A binder for this site on bacterial ribosomal protein bS20 had to cover a helical surface where leucine, isoleucine and tyrosine side chains lay among acids and bases. Burying nonpolar groups is generally favorable, but stripping water from the charges beside them is costly unless they find new partners.

Target sequence: MANKPVKKNLSALKRMRQSEKRHERNQAVKSAVKTMTKKFNEVLRGGNEEEIQKVYRDIIKLLDKASSKNILHRNNSSRRISTISRKLHKYLSGKAA

Starting nanobody: QVQLVESGGGLVQAGGSLRLSCAASGFTSNDREVGWYRQAPGKEREFVAAIDEGRGSTYYADSVKGRFTISRDNAKNTVYLQMNSLKPEDTAVYYCAVIDLSPPSSSKLNVYWGQGTQVTVSS

Here is the predicted structure of the unmutated complex.
């Protein structure tokens, strides 16, 4: 039986560290999306339109950036953007013209 | 000054199609969304579809997904709503609206509404 020592591969160690970093970044992005979505729902209920506009653009920028950096799949980001856009448009549909 | 002109409404049989147009002029920024809304008699105005002019992304109400398509002709500053497989419950006045998302100079969302175009779907 050939008993060869197991050597740590420098490329394997690098890949492991990069995978852990990506995982932490992905979790942080998911948390930020959740937090900003809660904030958006809150500002919609309050009707502060300056905050509504700001939070809306911030969420879209976050999701676009996450998609472009492959943190989130493009379809996932598109679905999430669609949800918040529909909420904004529902708010607008209820306003007097 | 800002102007929105809707067109393309009319009377159509159930199962038919119509194409609405929203021609927008007087805007100084491309950071905006254009939306279609509708209001049937005795009902609240509801969202139908929207397009982000900068990103080209499209959004739809669940009730119209797969039947309606929103699109844009950048050369003419015109947004279209293609309505296929029309149903009597689609009968409403359809409004175009532009939401200016550029950095605000005031504490208010800048939303510009058209005058509306009637769509009537007979059974």
């Amino acid at each position: 039986m050939a008993n060869k020592p197991v050597k740590k591969n420098l490329s394997a160690l690098k890949r492991m560290r990069q995978s852990e970093k990506r995982h932490e970044r992905n979790q942080a992005v998911k948390s930020a999306v959740k937090t900003m979505t809660k904030k958006f729902n809150e500002v919609l209920r309050g009707g502060n339109e300056e905050e509504i506009q700001k939070v809306y653009r911030d969420i879209i920028k976050l999701l676009d950036k996450a998609s472009s950096k492959n943190i989130l799949h493009r379809n996932n980001s598109s679905r999430r953007i669609s949800t918040i856009s529909r909420k904004l448009h529902k708010y607008l549909s209820g306003k007097a013209a | 000054q800002v102007q929105l002109v809707e067109s393309g409404g009319g009377l159509v049989q159930a199962g038919g199609s119509l194409r609405l147009s929203c021609a927008a002029s007087g805007f100084t920024s491309n950071d905006r969304e254009v939306g279609w809304y509708r209001q049937a008699p005795g009902k609240e105005r509801e969202f139908v579809a929207a397009i982000d002019e900068g990103r080209g992304s499209t959004y739809y109400a669940d009730s119209v997904k797969g039947r309606f398509t929103i699109s844009r002709d950048n050369a003419k500053n015109t947004v279209y709503l293609q309505m296929n497989s029309l149903k009597p419950e689609d009968t409403a006045v359809y409004y175009c609206a532009v939401i200016d998302l550029s950095p605000p100079s005031s504490s208010k969302l800048n939303v510009y509404w058209g005058q509306g175009t009637q769509v009537t779907v007979s059974s």

All structures came from modelling, and the effects on binding were computed from them, not measured. Nanobody numbering ran sequentially along the chain. Each variant was built on the best design so far, called the reference, and compared with it.

The binder bearing phenylalanine in place of Leu101, in CDR3, was predicted to engage the target far more tightly than the starting design. Leucine had rested against target Tyr56 and Arg57 and made a backbone hydrogen bond to Gln53. Phenylalanine gave up that bond but packed against all of these residues, probably because its broad ring covered the helix better. This variant became the reference.

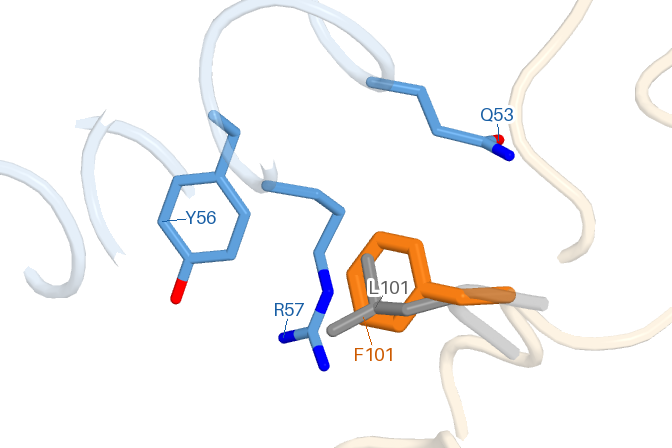
Phenylalanine in place of Leu101 beside target Gln53, Tyr56 and Arg57, with the old side chain gray, the new one orange and target residues blue. Dashes in these pictures mark polar contacts in a single prediction; the discussion ignores those that don't recur across predictions.

Glycine in place of Asp52 and tyrosine in place of Arg55, both in CDR2, read as a large loss in predicted affinity. In the reference, Asp52 formed a salt bridge with target Arg57, while Arg55 paired with target Asp64 and leaned on Ile60. Neither replacement held a lasting contact, which suggested that the charge pairs mattered, although their contributions could not be separated.

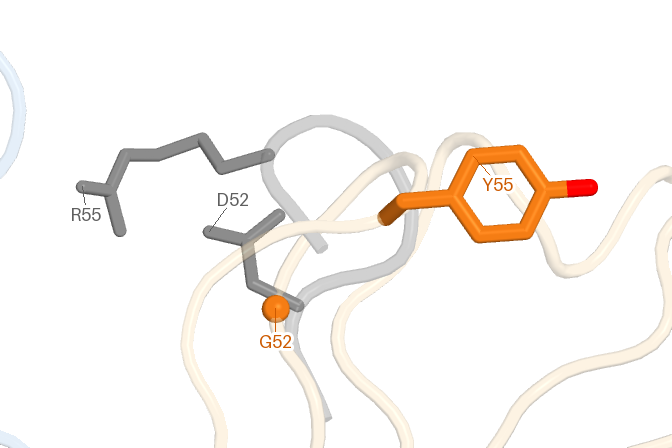
Tyrosine in place of Arg55 and glycine in place of Asp52, with the old binder laid onto the new pose and no target residue near enough to draw.

Histidine in place of Tyr59 in CDR2, together with aspartate in place of Phe101, greatly weakened modelled binding. Tyr59 had covered target Ile81, Ser82 and Ser85, but the variant could not be placed reliably, so its contacts were unknown. Putting a small, strongly hydrated acid where the phenyl ring had packed was one plausible cause.

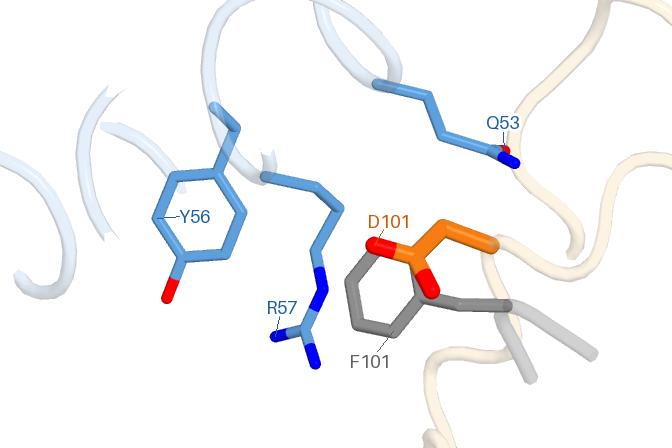
Aspartate in place of Phe101, laid onto the earlier pose beside target Gln53, Tyr56 and Arg57.

With proline in place of Ala50, glutamate in place of Arg55 and arginine in place of Ser105, the binder was predicted to fall far short of the reference. In CDR2, Ala50 had sat against target His89, whereas proline only grazed it and Ser85. Glu55 lost the contacts with target Ile60 and Asp64, perhaps repelled by the latter, and the bridge from binder Asp52 to target Arg57 also went. Position 105 in CDR3 had no stable contact before or after.

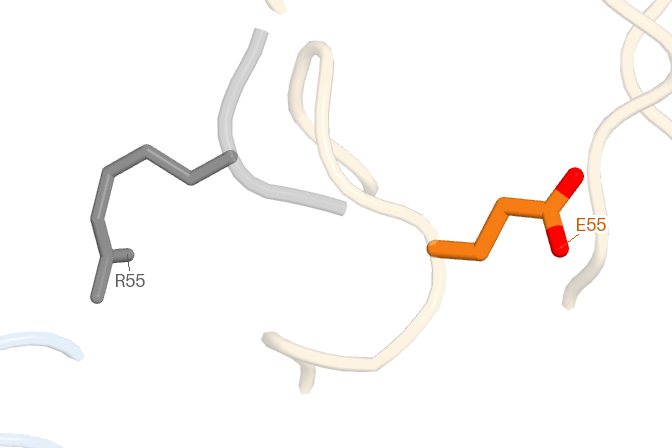
Glutamate in place of Arg55, with the old binder laid onto the new pose and no target residue within drawing range.

Given threonine in place of Asp31 in CDR1 and aspartate in place of Ser106 in CDR3, affinity was expected to drop sharply. Asp31 had formed a salt bridge with target Arg57, while Ser106 had only brushed target Glu50. No dependable pose emerged, but neutral threonine could not have preserved the charge pair, making it a reasonable suspect.

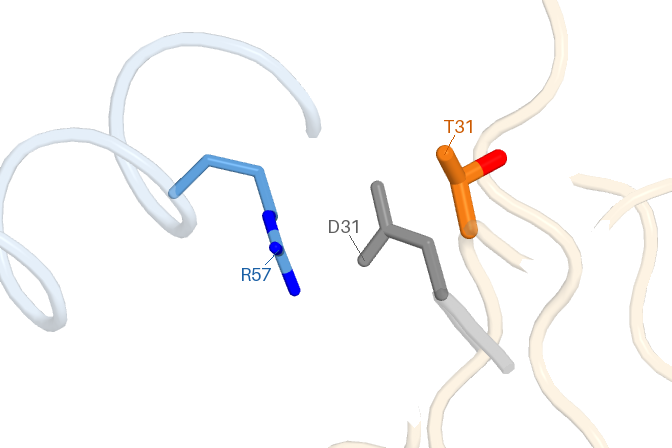
Threonine in place of Asp31, with target Arg57.

The binder carrying glutamine in place of Ser107 and tyrosine in place of Leu109, both in CDR3, was computed to hold the target less tightly than the reference. Leu109 had nestled against target Glu49, Gln53 and Tyr91, with a backbone hydrogen bond to Glu49, and Ser107 had skimmed target Glu49 and Glu50. Neither new residue stayed in contact. The bulkier tyrosine may have fitted poorly in the space leucine had occupied.

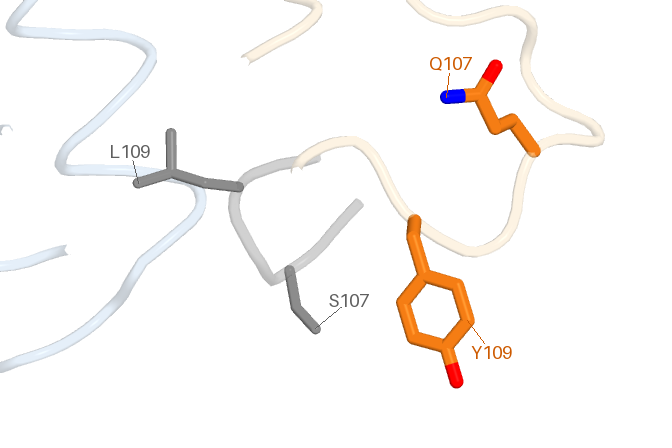
Tyrosine in place of Leu109 and glutamine in place of Ser107, with the old binder laid onto the new pose and no target residue close enough to show.

The prediction for glutamate in place of Asp31, proline in place of Ala50 and proline in place of Ser107 was a large loss in affinity. Glu31 kept the charge but lost the bridge to target Arg57 and only brushed Lys61, hinting that side-chain length mattered. Pro50 still met target His89, and Pro107 gained a hydrogen bond between its backbone and that of target Glu50. Elsewhere, framework Arg45 lost its hydrogen bonds to the target backbone at Ser93 and Lys95.

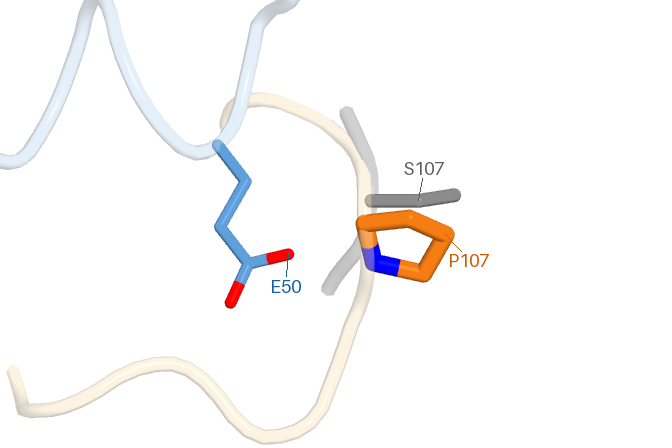
Proline in place of Ser107, with target Glu50.

Aspartate in place of Phe101 and histidine in place of Leu109 severely weakened predicted binding. Both swaps put polar groups where nonpolar side chains had packed around target Gln53, and the model found no trustworthy arrangement. The result resembled that of the earlier Asp101 variant, although neither tested the acid alone.

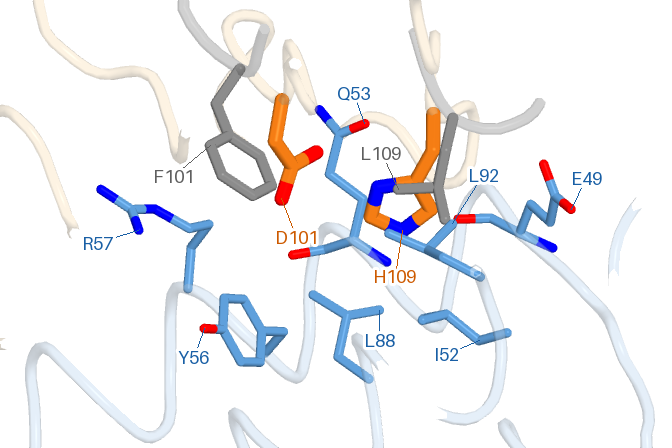
Histidine in place of Leu109 and aspartate in place of Phe101, laid onto the earlier pose with target Glu49, Ile52, Gln53, Tyr56, Arg57, Leu88 and Leu92.

With valine in place of Glu33 in CDR1, aspartate in place of Ala50 and histidine in place of Leu109, the binder roughly matched the reference in predicted affinity. Glu33 had hydrogen-bonded to target Tyr56 and His89 and paired with Arg57. Valine only grazed Arg57, and His109 kept just a faint contact with target Glu49. However, the pose shifted, Asp50 gained a hydrogen bond to target His89, and framework Tyr37 traded target His89 for Leu92. The new contacts may have offset the losses. These swaps were not carried forward.

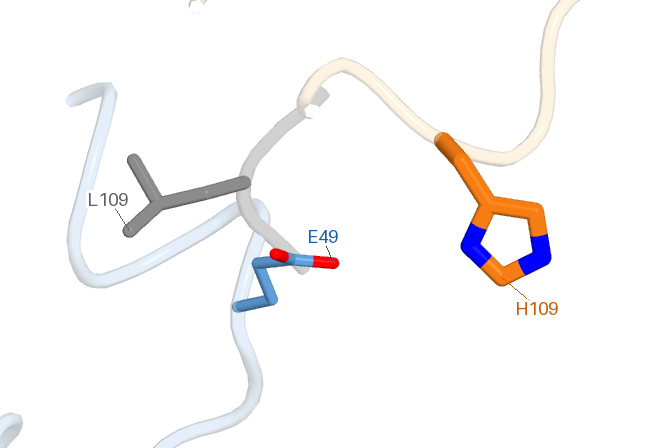
Histidine in place of Leu109 near target Glu49, with the old binder laid onto the new pose.

With threonine in place of Asp52, serine in place of Ile99 and aspartate in place of Ser107, affinity was expected to fall steeply. The swaps removed an acid paired with target Arg57, shrank the CDR3 side chain resting on target Leu92, and added negative charge where serine had neighbored target Glu49 and Glu50. Any of these could have hurt, and the pose was too uncertain to say which.

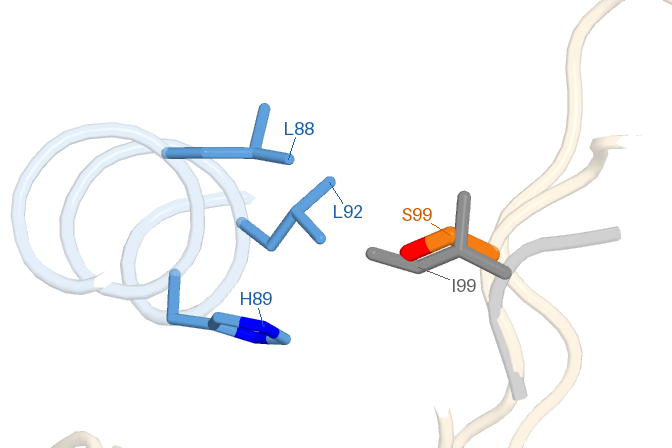
Serine in place of Ile99, laid onto the earlier pose beside target Leu88, His89 and Leu92.

The binder bearing only leucine in place of Ile99 was predicted to engage the target less tightly than the reference. Its packing moved from target Leu92 to Leu88. Since these side chains are isomers, the position of the branch probably mattered as well as nonpolar character.

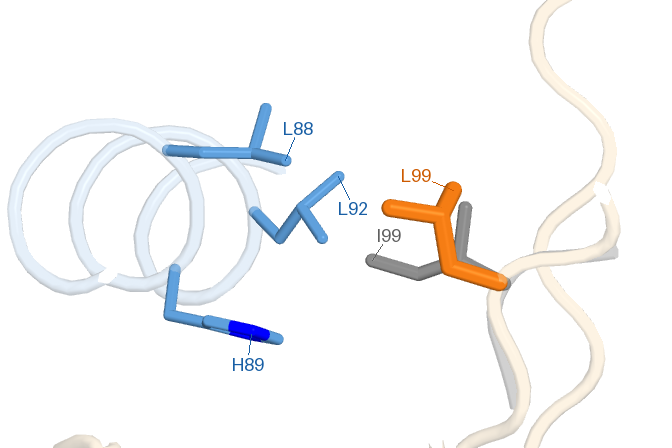
Leucine in place of Ile99, with target Leu88, His89 and Leu92.

Asparagine in place of Asp52, serine in place of Gly54 and arginine in place of Phe101 amounted to a large computed loss in affinity. Gly54, in CDR2, had made no persistent contact, but both other positions had met target Arg57. Removing an acid and adding a base near that arginine was probably unfavorable, though there was no reliable pose to support the inference.

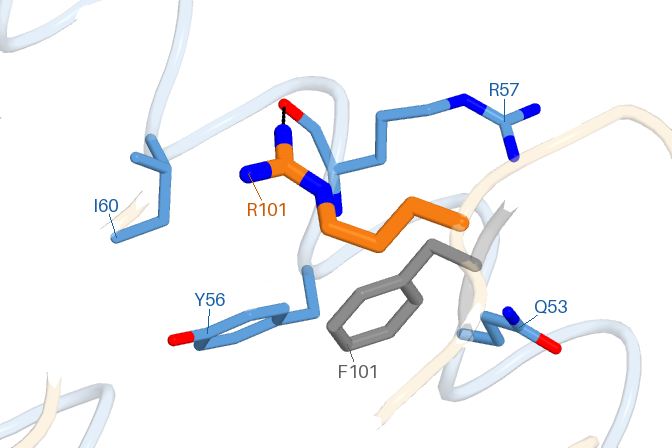
Arginine in place of Phe101, with target Gln53, Tyr56, Arg57 and Ile60.

Valine in place of Arg55 and arginine in place of Lys108 greatly weakened binding in the model. Position 108, in CDR3, touched target Glu49 only lightly with either side chain. Valine lost the packing on target Ile60 and could form no salt bridge with Asp64, making it the likelier cause. Framework contacts with target Ser93 and Lys95 also disappeared.

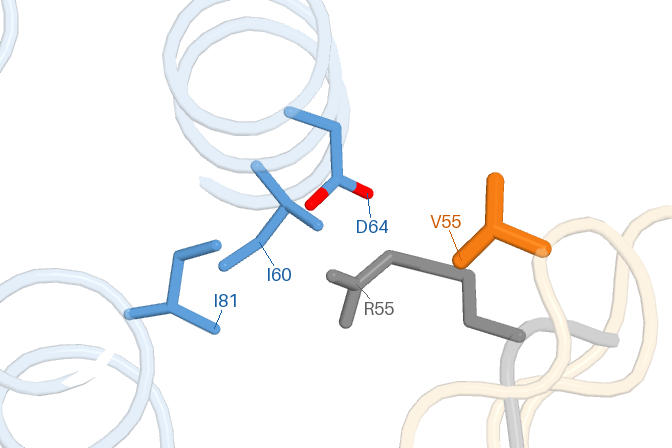
Valine in place of Arg55, with target Ile60, Asp64 and Ile81.

With lysine in place of Asp52 and histidine in place of Ser107, the binder was predicted to underperform the reference by a wide margin. Histidine skimmed target Glu49 and Glu50 much as serine had. Lysine put a positive charge close to target Arg57, where there had been a salt bridge, so repulsion was the simplest explanation.

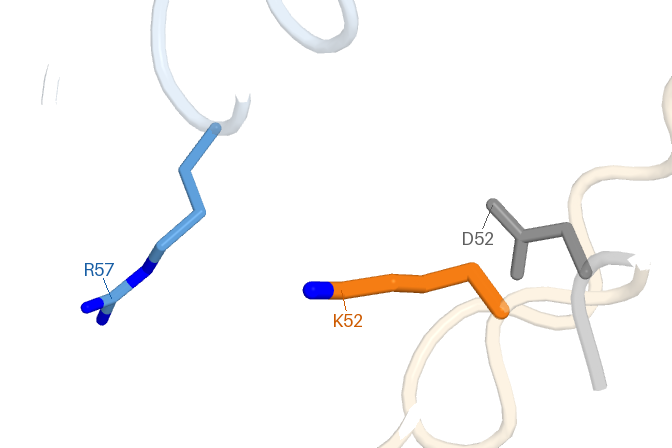
Lysine in place of Asp52, with target Arg57.

Given tryptophan in place of the binder's Glu53 in CDR2 and glycine in place of Ser107, affinity was expected to increase. Neither glutamate nor tryptophan held a stable contact, and glycine remained at the fringe of target Glu49 and Glu50, so the swapped residues' own contacts did not explain the gain. The effect may have been indirect, since binder Phe101 gained a backbone hydrogen bond to target Gln53 and packing against Leu88. Both swaps entered the reference alongside Phe101.

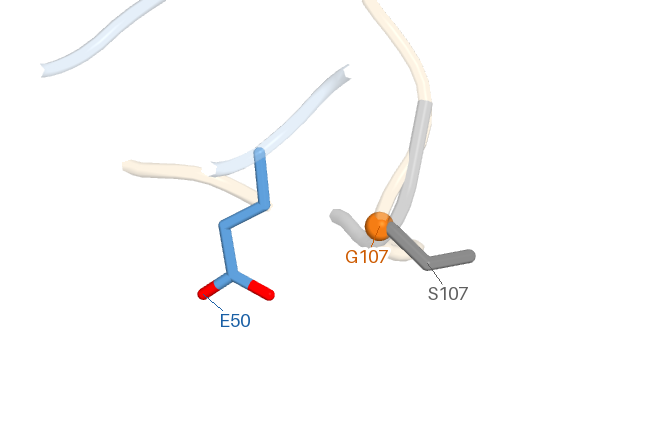
Glycine in place of Ser107, with target Glu50.

The binder bearing glutamate in place of Asp100, in CDR3, was computed to engage the target far less tightly than this new reference. Either acid made only glancing contact with target Gln53, but neighboring Phe101 lost its backbone hydrogen bond to that residue. The extra methylene may have disturbed the shape of the loop.

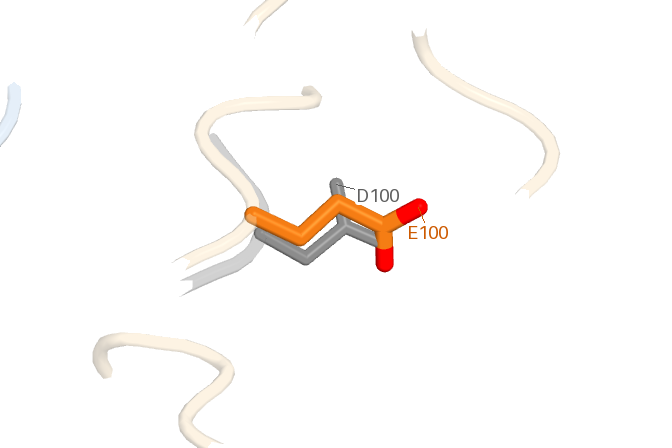
Glutamate in place of Asp100, with no target residue near enough to draw.

Aspartate in place of Asn30, glutamine in place of Glu33 and lysine in place of Pro103 read as a gain in predicted affinity. In CDR1, position 30 remained without a steady partner, while Gln33 kept the hydrogen bonds to target Tyr56 and His89 but not the Tyr56 packing or the Arg57 bridge. In CDR3, Lys103 made a backbone hydrogen bond to target Gln53 as Phe101 lost its own. Replacing proline frees a backbone amide, which might have helped, but no swap was isolated. All three were kept.

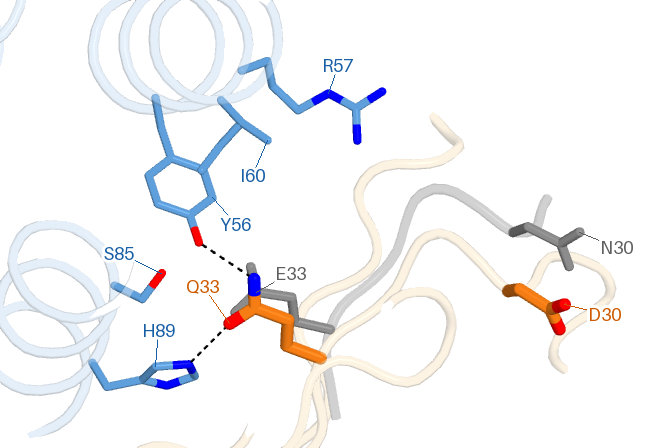
Glutamine in place of Glu33 and aspartate in place of Asn30, with target Tyr56, Arg57, Ile60, Ser85 and His89.

That variant was the best overall, with predicted binding far better than at the start. It carried Asp30, Gln33, Trp53, Phe101, Lys103 and Gly107.

Final sequence: QVQLVESGGGLVQAGGSLRLSCAASGFTSDDRQVGWYRQAPGKEREFVAAIDWGRGSTYYADSVKGRFTISRDNAKNTVYLQMNSLKPEDTAVYYCAVIDFSKPSSGKLNVYWGQGTQVTVSS

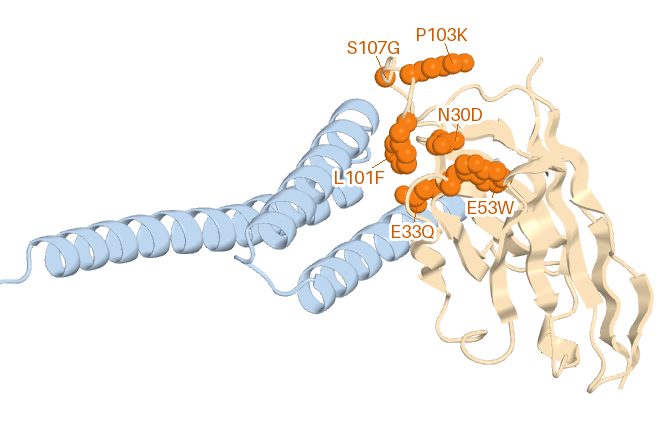
The whole final complex, with the target pale blue, the binder pale orange and side chains that differed from the start as orange spheres.

The predictions favored a binder with well-fitted nonpolar side chains in CDR3. The clearest evidence, from single swaps, supported phenylalanine at 101 against target Gln53, Tyr56 and Arg57, isoleucine at 99 against target Leu92, and the shorter acid, aspartate, between them. Leucine at 109 extended the packing to target Glu49 and Tyr91, although histidine was tolerated in one combination with a shifted pose.

Around that core, the models favored aspartate at 31 facing target Arg57, arginine at 55 facing target Asp64, and a hydrogen-bonding side chain at 33, not necessarily charged, for target Tyr56 and His89. They also favored keeping Asp52: its salt bridge was not among the final contacts, but every variant replacing it, always with other swaps, fared much worse. Binder Tyr37, Phe47 and Ala50 surrounded target His89, with Arg45 and Tyr59 holding nearby parts of the target, though none was tested alone. The predictions argued against charge at 101, proline at 50, a base at 52 and loss of the arginine at 55, each on evidence from combined swaps.